Engineer: An arginine projects from a helix of our target, reactive intermediate/imine deaminase, toward a nanobody binder.

The target reads: MPGTESHSSPSRGVVSTPRAPKAIGPYSQGIKAGDFLFTAGEAGVDPASGKLVEGGITAQTRQALENIRAILEAAGSSLRSVVKCGVFLADLADFQAMNAVYAEFFPADKGPPARTTVQAAKLPMSALVEIDAVVLLA

The starting nanobody reads: QVQLVESGGGLVQSGDSLRLSCTASGRTVSKDDLGWYRQAPGKRRELVADIDDDGRTTYADSVKGRFTISRDNTKDTVYLQMNSLKPEDTAVYYCNALDPGTRDNYWGKGTQVTVSS

Analyst: That is target Arg80, numbering each chain sequentially rather than by an antibody scheme. All structures and binding effects here are computed, not measured.

Engineer: Is complex formation favoured or disfavoured by the binder substitutions Asp50→Thr/Leu98→Phe?

Analyst: Strongly disfavoured, in the prediction. Asp50 in CDR2 hydrogen-bonds to target Ser78 and forms a salt bridge with target Arg80, against which CDR3's Leu98 rests. Lost charge or added bulk could be responsible, but the variant cannot be placed reliably.

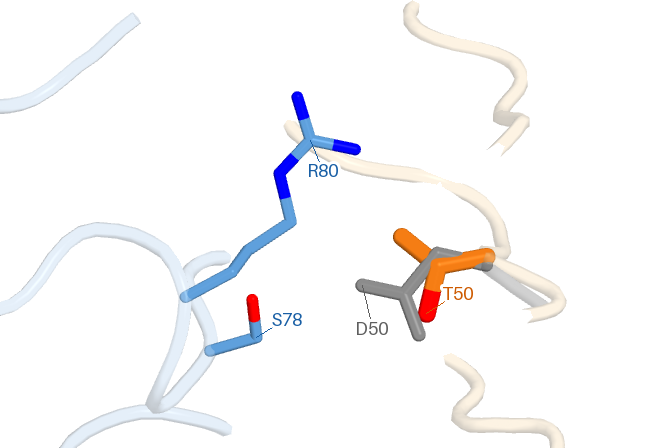
Asp50→Thr beside target Ser78 and Arg80, with the old side chain gray, the new one orange and target residues blue. Dashes in these pictures mark polar contacts in a single prediction; the text follows the consensus of the predictions, so the two can differ.

Engineer: Judge Asp50→Leu/Asp53→Ser: does binding drop?

Analyst: Yes, predicted binding drops sharply. These CDR2 aspartates pair with target Arg80 and Lys110, respectively. No dependable pose emerges, plausibly because neutral replacements cannot complement those positive charges.

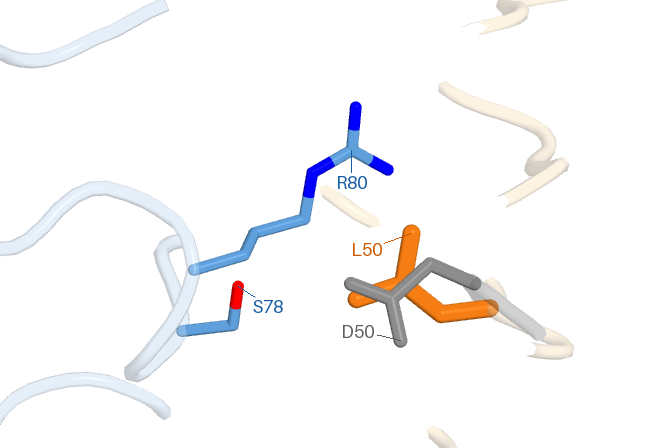
Asp50→Leu with target Ser78 and Arg80.

Engineer: Rate Thr58→Val/Leu98→Phe for affinity.

Analyst: Very negative, as modelled. Thr58 in CDR2 lies against target Glu73 and Ser78. Valine keeps its shape but lacks the hydroxyl, while phenylalanine might crowd target Arg80. The new contacts are uncertain, and neither substitution can be singled out.

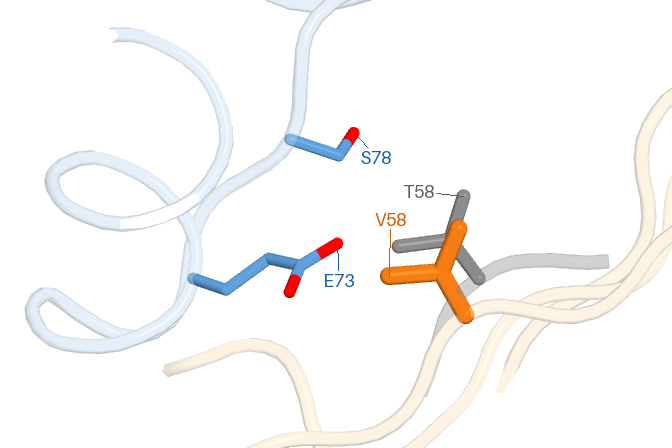
Thr58→Val with target Glu73 and Ser78.

Engineer: Does Leu34→Ile/Asp53→Asn make the binder stick better?

Analyst: No, predicted binding is worse. Leu34 in CDR1 only grazes target Arg80, whereas Asp53 pairs with target Lys110. Removing that charge seems the likelier cause, though there is no trustworthy pose to confirm it.

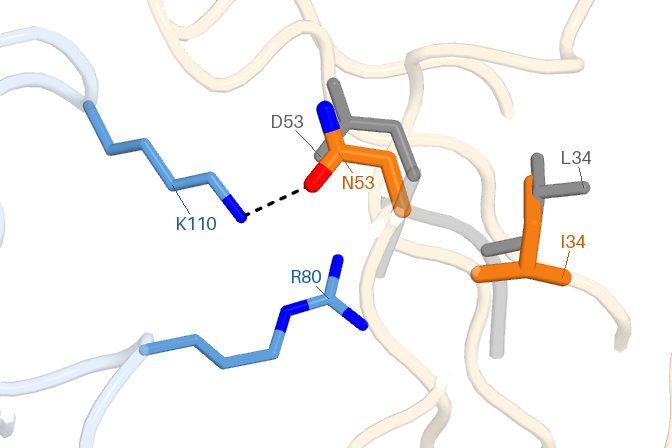
Leu34→Ile/Asp53→Asn with target Arg80 and Lys110.

Engineer: Does Leu98→Lys/Gly101→Lys bring stronger binding than the starting design?

Analyst: Yes, stronger binding is predicted, making this the current lead. In CDR3, position 98 stops resting on target Arg80, while position 101, previously without steady contact, brushes target Asp109, Lys110 and Gly111. Binder Asp33 gains a salt bridge to target Arg80, and binder Asp52 switches there from target Lys110, although binder Asn96 and Arg103 lose some hydrogen bonding. The benefit may therefore be indirect.

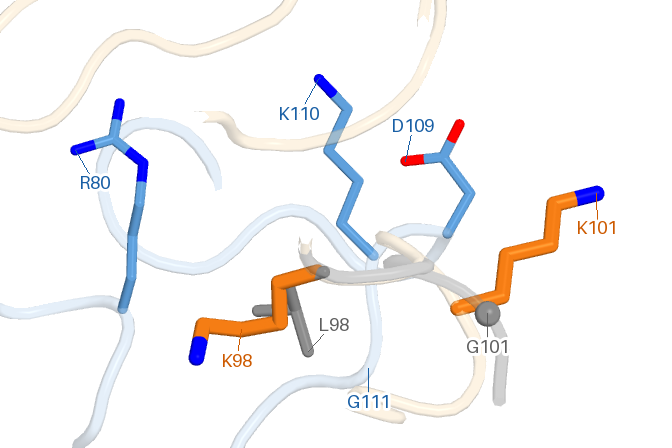
Leu98→Lys/Gly101→Lys with target Arg80, Asp109, Lys110 and Gly111.

Engineer: On that lead, does Asp52→Gln/Lys101→Thr improve binding, or is it a liability?

Analyst: It's a severe predicted liability. Glutamine cannot keep Asp52's salt bridge to target Arg80, and threonine shortens the reach toward the target loop around Asp109. Where this variant would sit is unclear.

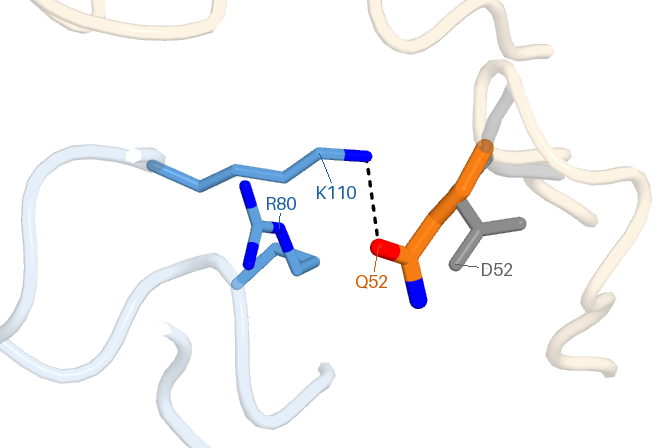
Asp52→Gln with target Arg80 and Lys110.

Engineer: Does Asp52→Gln/Thr58→Asn favour or disfavour the complex?

Analyst: It is predicted to disfavour it heavily. The same salt bridge goes, along with Thr58, which in this lead touches target Glu73 and Ser78 and hydrogen-bonds to target Arg80. No reliable pose results, so staying polar is apparently not enough.

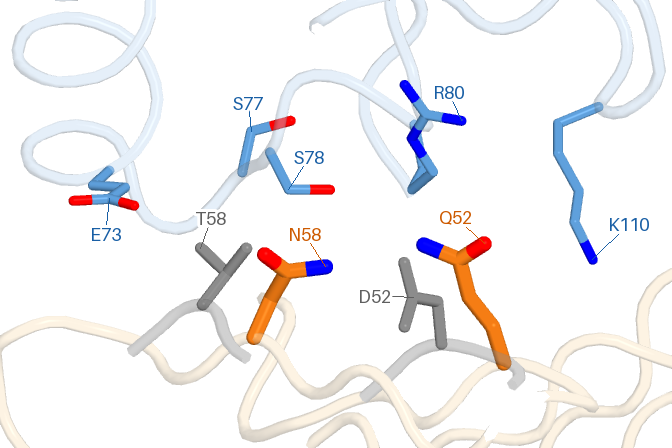
Asp52→Gln/Thr58→Asn with target Glu73, Ser78, Arg80 and Lys110.

Engineer: Does binding drop with Asp52→Trp/Tyr59→Ala?

Analyst: No, predicted binding holds about steady, and the lead stays. Tryptophan trades the salt bridge for packing against target Arg80 and Pro107. Binder Arg56 shifts its hydrogen bonding from target Arg80 to the backbone of target Glu104, and binder Asp50 loses target Arg80. Gains and losses may cancel. Position 59 skims target Glu73 either way.

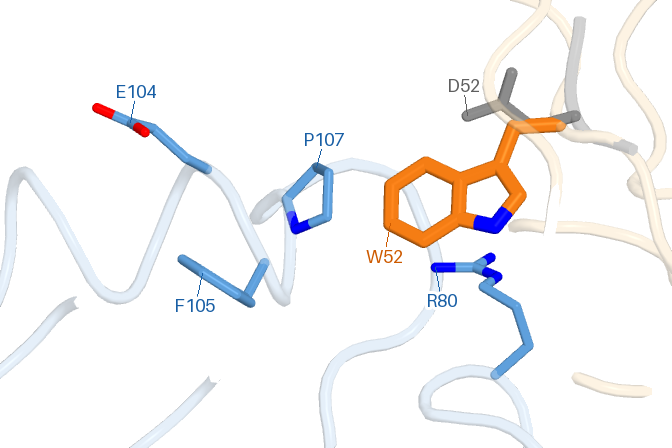
Asp52→Trp with target Arg80, Glu104, Phe105 and Pro107.

Engineer: Is Asp52→Trp/Thr58→Ser positive, negative or null for affinity?

Analyst: Null, by the prediction, so neither is kept. Tryptophan again covers target Arg80 and Pro107, while the smaller serine only brushes target Glu73 and Ser78. Binder Asp33 gains a salt bridge to target Lys110, but binder Arg103 brings a like charge near that lysine, possibly offsetting it.

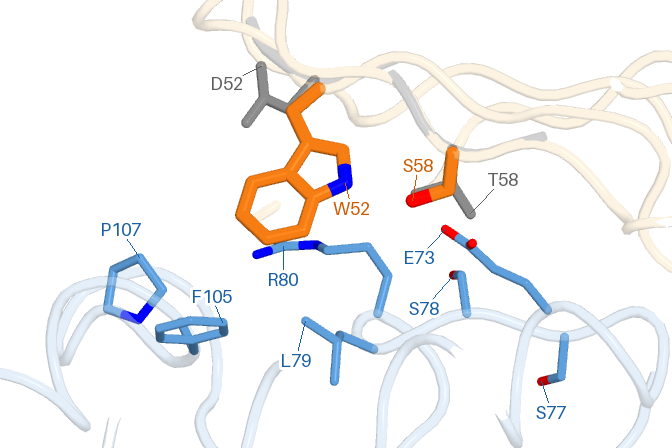
Asp52→Trp/Thr58→Ser with target Glu73, Ser78, Arg80 and Pro107.

Engineer: Would Asp33→Ala/Asp50→Gln make it stick better?

Analyst: No, modelled binding is far worse. Asp33 in CDR1 and Asp50 both form salt bridges with target Arg80, and Asp50 also bonds to target Ser78. Neutralising both probably strips away too much attraction, and no convincing pose remains.

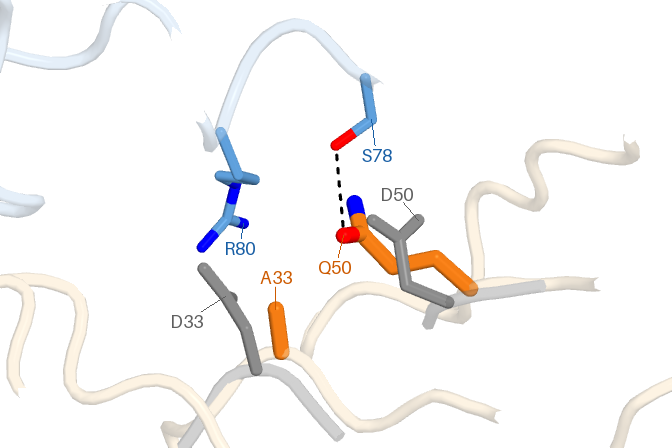
Asp33→Ala/Asp50→Gln with target Ser78 and Arg80.

Engineer: Does Asp52→Trp/Asp99→Pro bind more strongly than the current lead?

Analyst: Yes, stronger binding is expected, and both substitutions carry forward. Tryptophan packs against target Arg80, Pro107 and Lys110. Binder Asp33 also engages that lysine, and binder Arg56 reaches the backbone of target Glu104, though positions 50 and 52 lose their salt bridges. Asp99 has no steady contact, and proline merely grazes target Arg80. Since the other tryptophan steps are neutral, proline may help by stiffening CDR3 or removing a charge, but no variant isolates it.

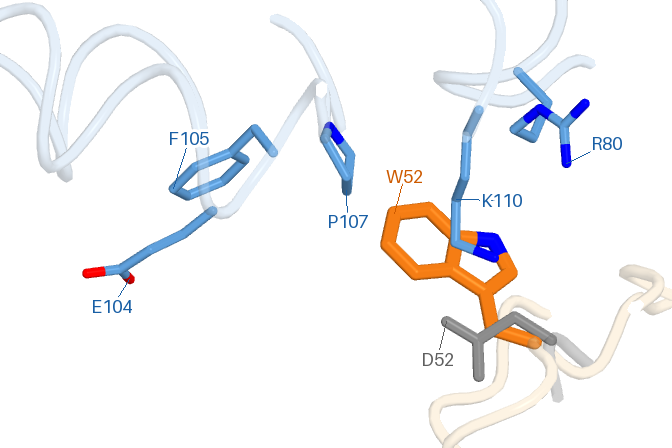
Asp52→Trp with target Arg80, Glu104, Pro107 and Lys110.

Engineer: Is Trp52→Pro/Thr102→Asn an improvement or a liability?

Analyst: A major liability, as computed. Proline removes the broad ring lying against target Arg80, Pro107 and Lys110, and may distort CDR2. Thr102 only skims target Arg80 and Gly111, so position 52 is the likelier cause, although the new arrangement is unresolved.

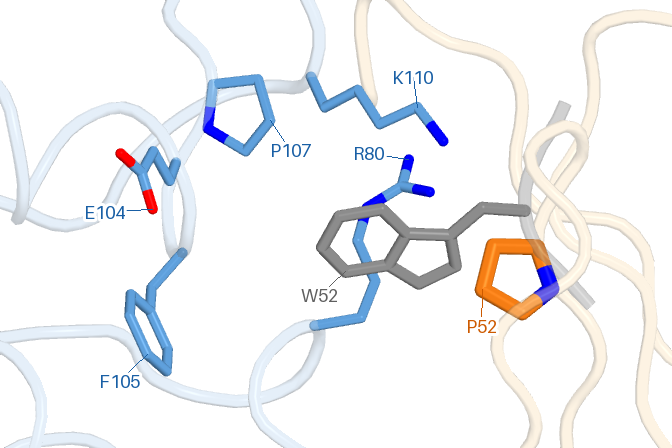
Trp52→Pro with target Arg80, Pro107 and Lys110.

Engineer: Is complex formation favoured by Pro100→Leu/Arg103→Gly?

Analyst: It is predicted to be disfavoured. In CDR3, Pro100 hardly meets target Asp109, whereas leucine packs against target Lys110. Glycine, however, gives up Arg103's hydrogen bonds to the target backbone at Arg80, Val82 and Gly111, and binder Asp33 loses packing. Those losses probably outweigh the gain.

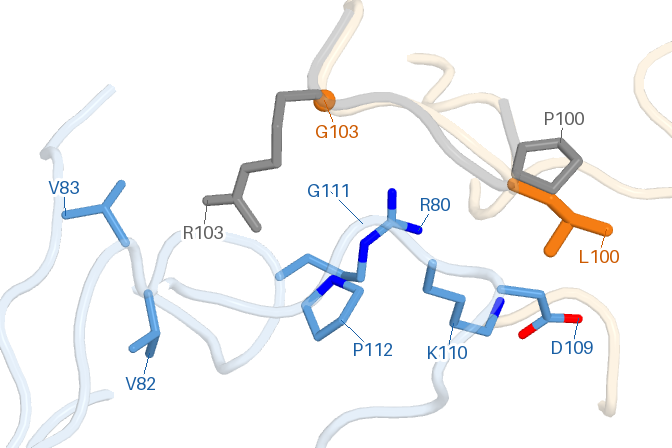
Pro100→Leu/Arg103→Gly with target Arg80, Val82, Asp109, Lys110 and Gly111.

Engineer: Judge Asp53→Glu/Arg103→Tyr: does binding drop?

Analyst: Yes, steeply in the prediction. Glutamate keeps Asp53's charge yet loses its salt bridge to target Lys110, suggesting that length matters. Tyrosine still lies against target Gly111, but replaces arginine's backbone network with a hydrogen bond to the backbone of target Pro112.

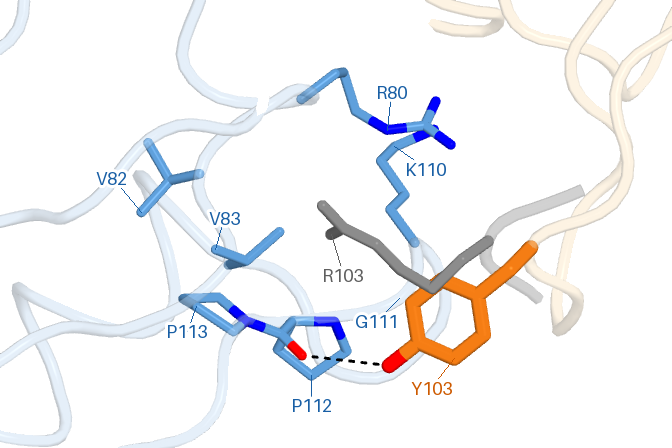
Arg103→Tyr with target Arg80, Val82, Gly111 and Pro112.

Engineer: Rate Arg56→Met/Pro99→Ile for affinity.

Analyst: Strongly negative, as modelled. In CDR2, methionine cannot donate Arg56's hydrogen bond to the backbone of target Glu104 and just brushes target Arg69. Isoleucine loses proline's light touch on target Arg80. Binder Asp33 and Trp52 stop packing against target Lys110, and binder Lys101 loses its backbone bond to target Asp109, which suggests a wider loosening.

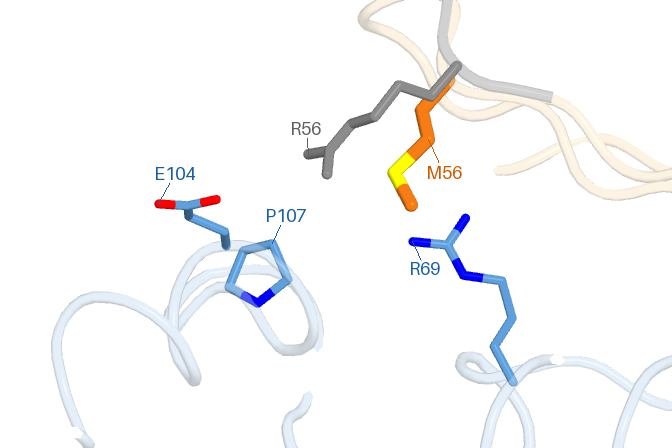
Arg56→Met with target Arg69, Glu104 and Pro107.

Engineer: Which design is best overall?

Analyst: The one carrying Asp52→Trp/Leu98→Lys/Asp99→Pro/Gly101→Lys. It is predicted to bind far better than the start, with moderate confidence in its interface.

Its sequence is: QVQLVESGGGLVQSGDSLRLSCTASGRTVSKDDLGWYRQAPGKRRELVADIWDDGRTTYADSVKGRFTISRDNTKDTVYLQMNSLKPEDTAVYYCNAKPPKTRDNYWGKGTQVTVSS

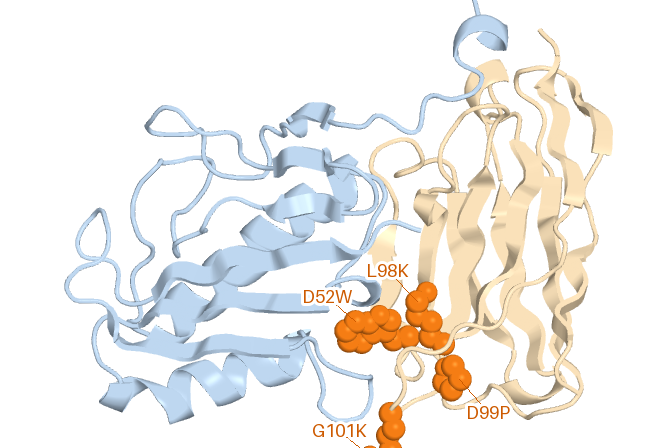
The final complex, with the target pale blue, the binder pale orange and side chains that differ from the start as orange spheres.

Engineer: What does this target want from a binder?

Analyst: The predictions favour surrounding target Arg80 and Lys110 with short acids and a broad aromatic ring. Binder Asp33 pairs with both, Asp53 pairs with the lysine, and Trp52 supplies the packing. Binder Asp50 hydrogen-bonds to target Ser78, while arginines at binder positions 56 and 103 donate hydrogen bonds to the target backbone. The favoured CDR3 carries Lys98, Pro99 and Lys101, and binder Thr58 rests against target Glu73. Framework residues Tyr37, Arg44, Leu47, Asp61 and Lys64 also make contacts, but go untested.

The predictions argue against neutralising binder positions 33, 50 or 53, putting glutamine or proline at 52, valine or asparagine at 58, or phenylalanine at 98, and against replacing Arg56 or Arg103. Every step pairs substitutions, so these single-position preferences remain inferences.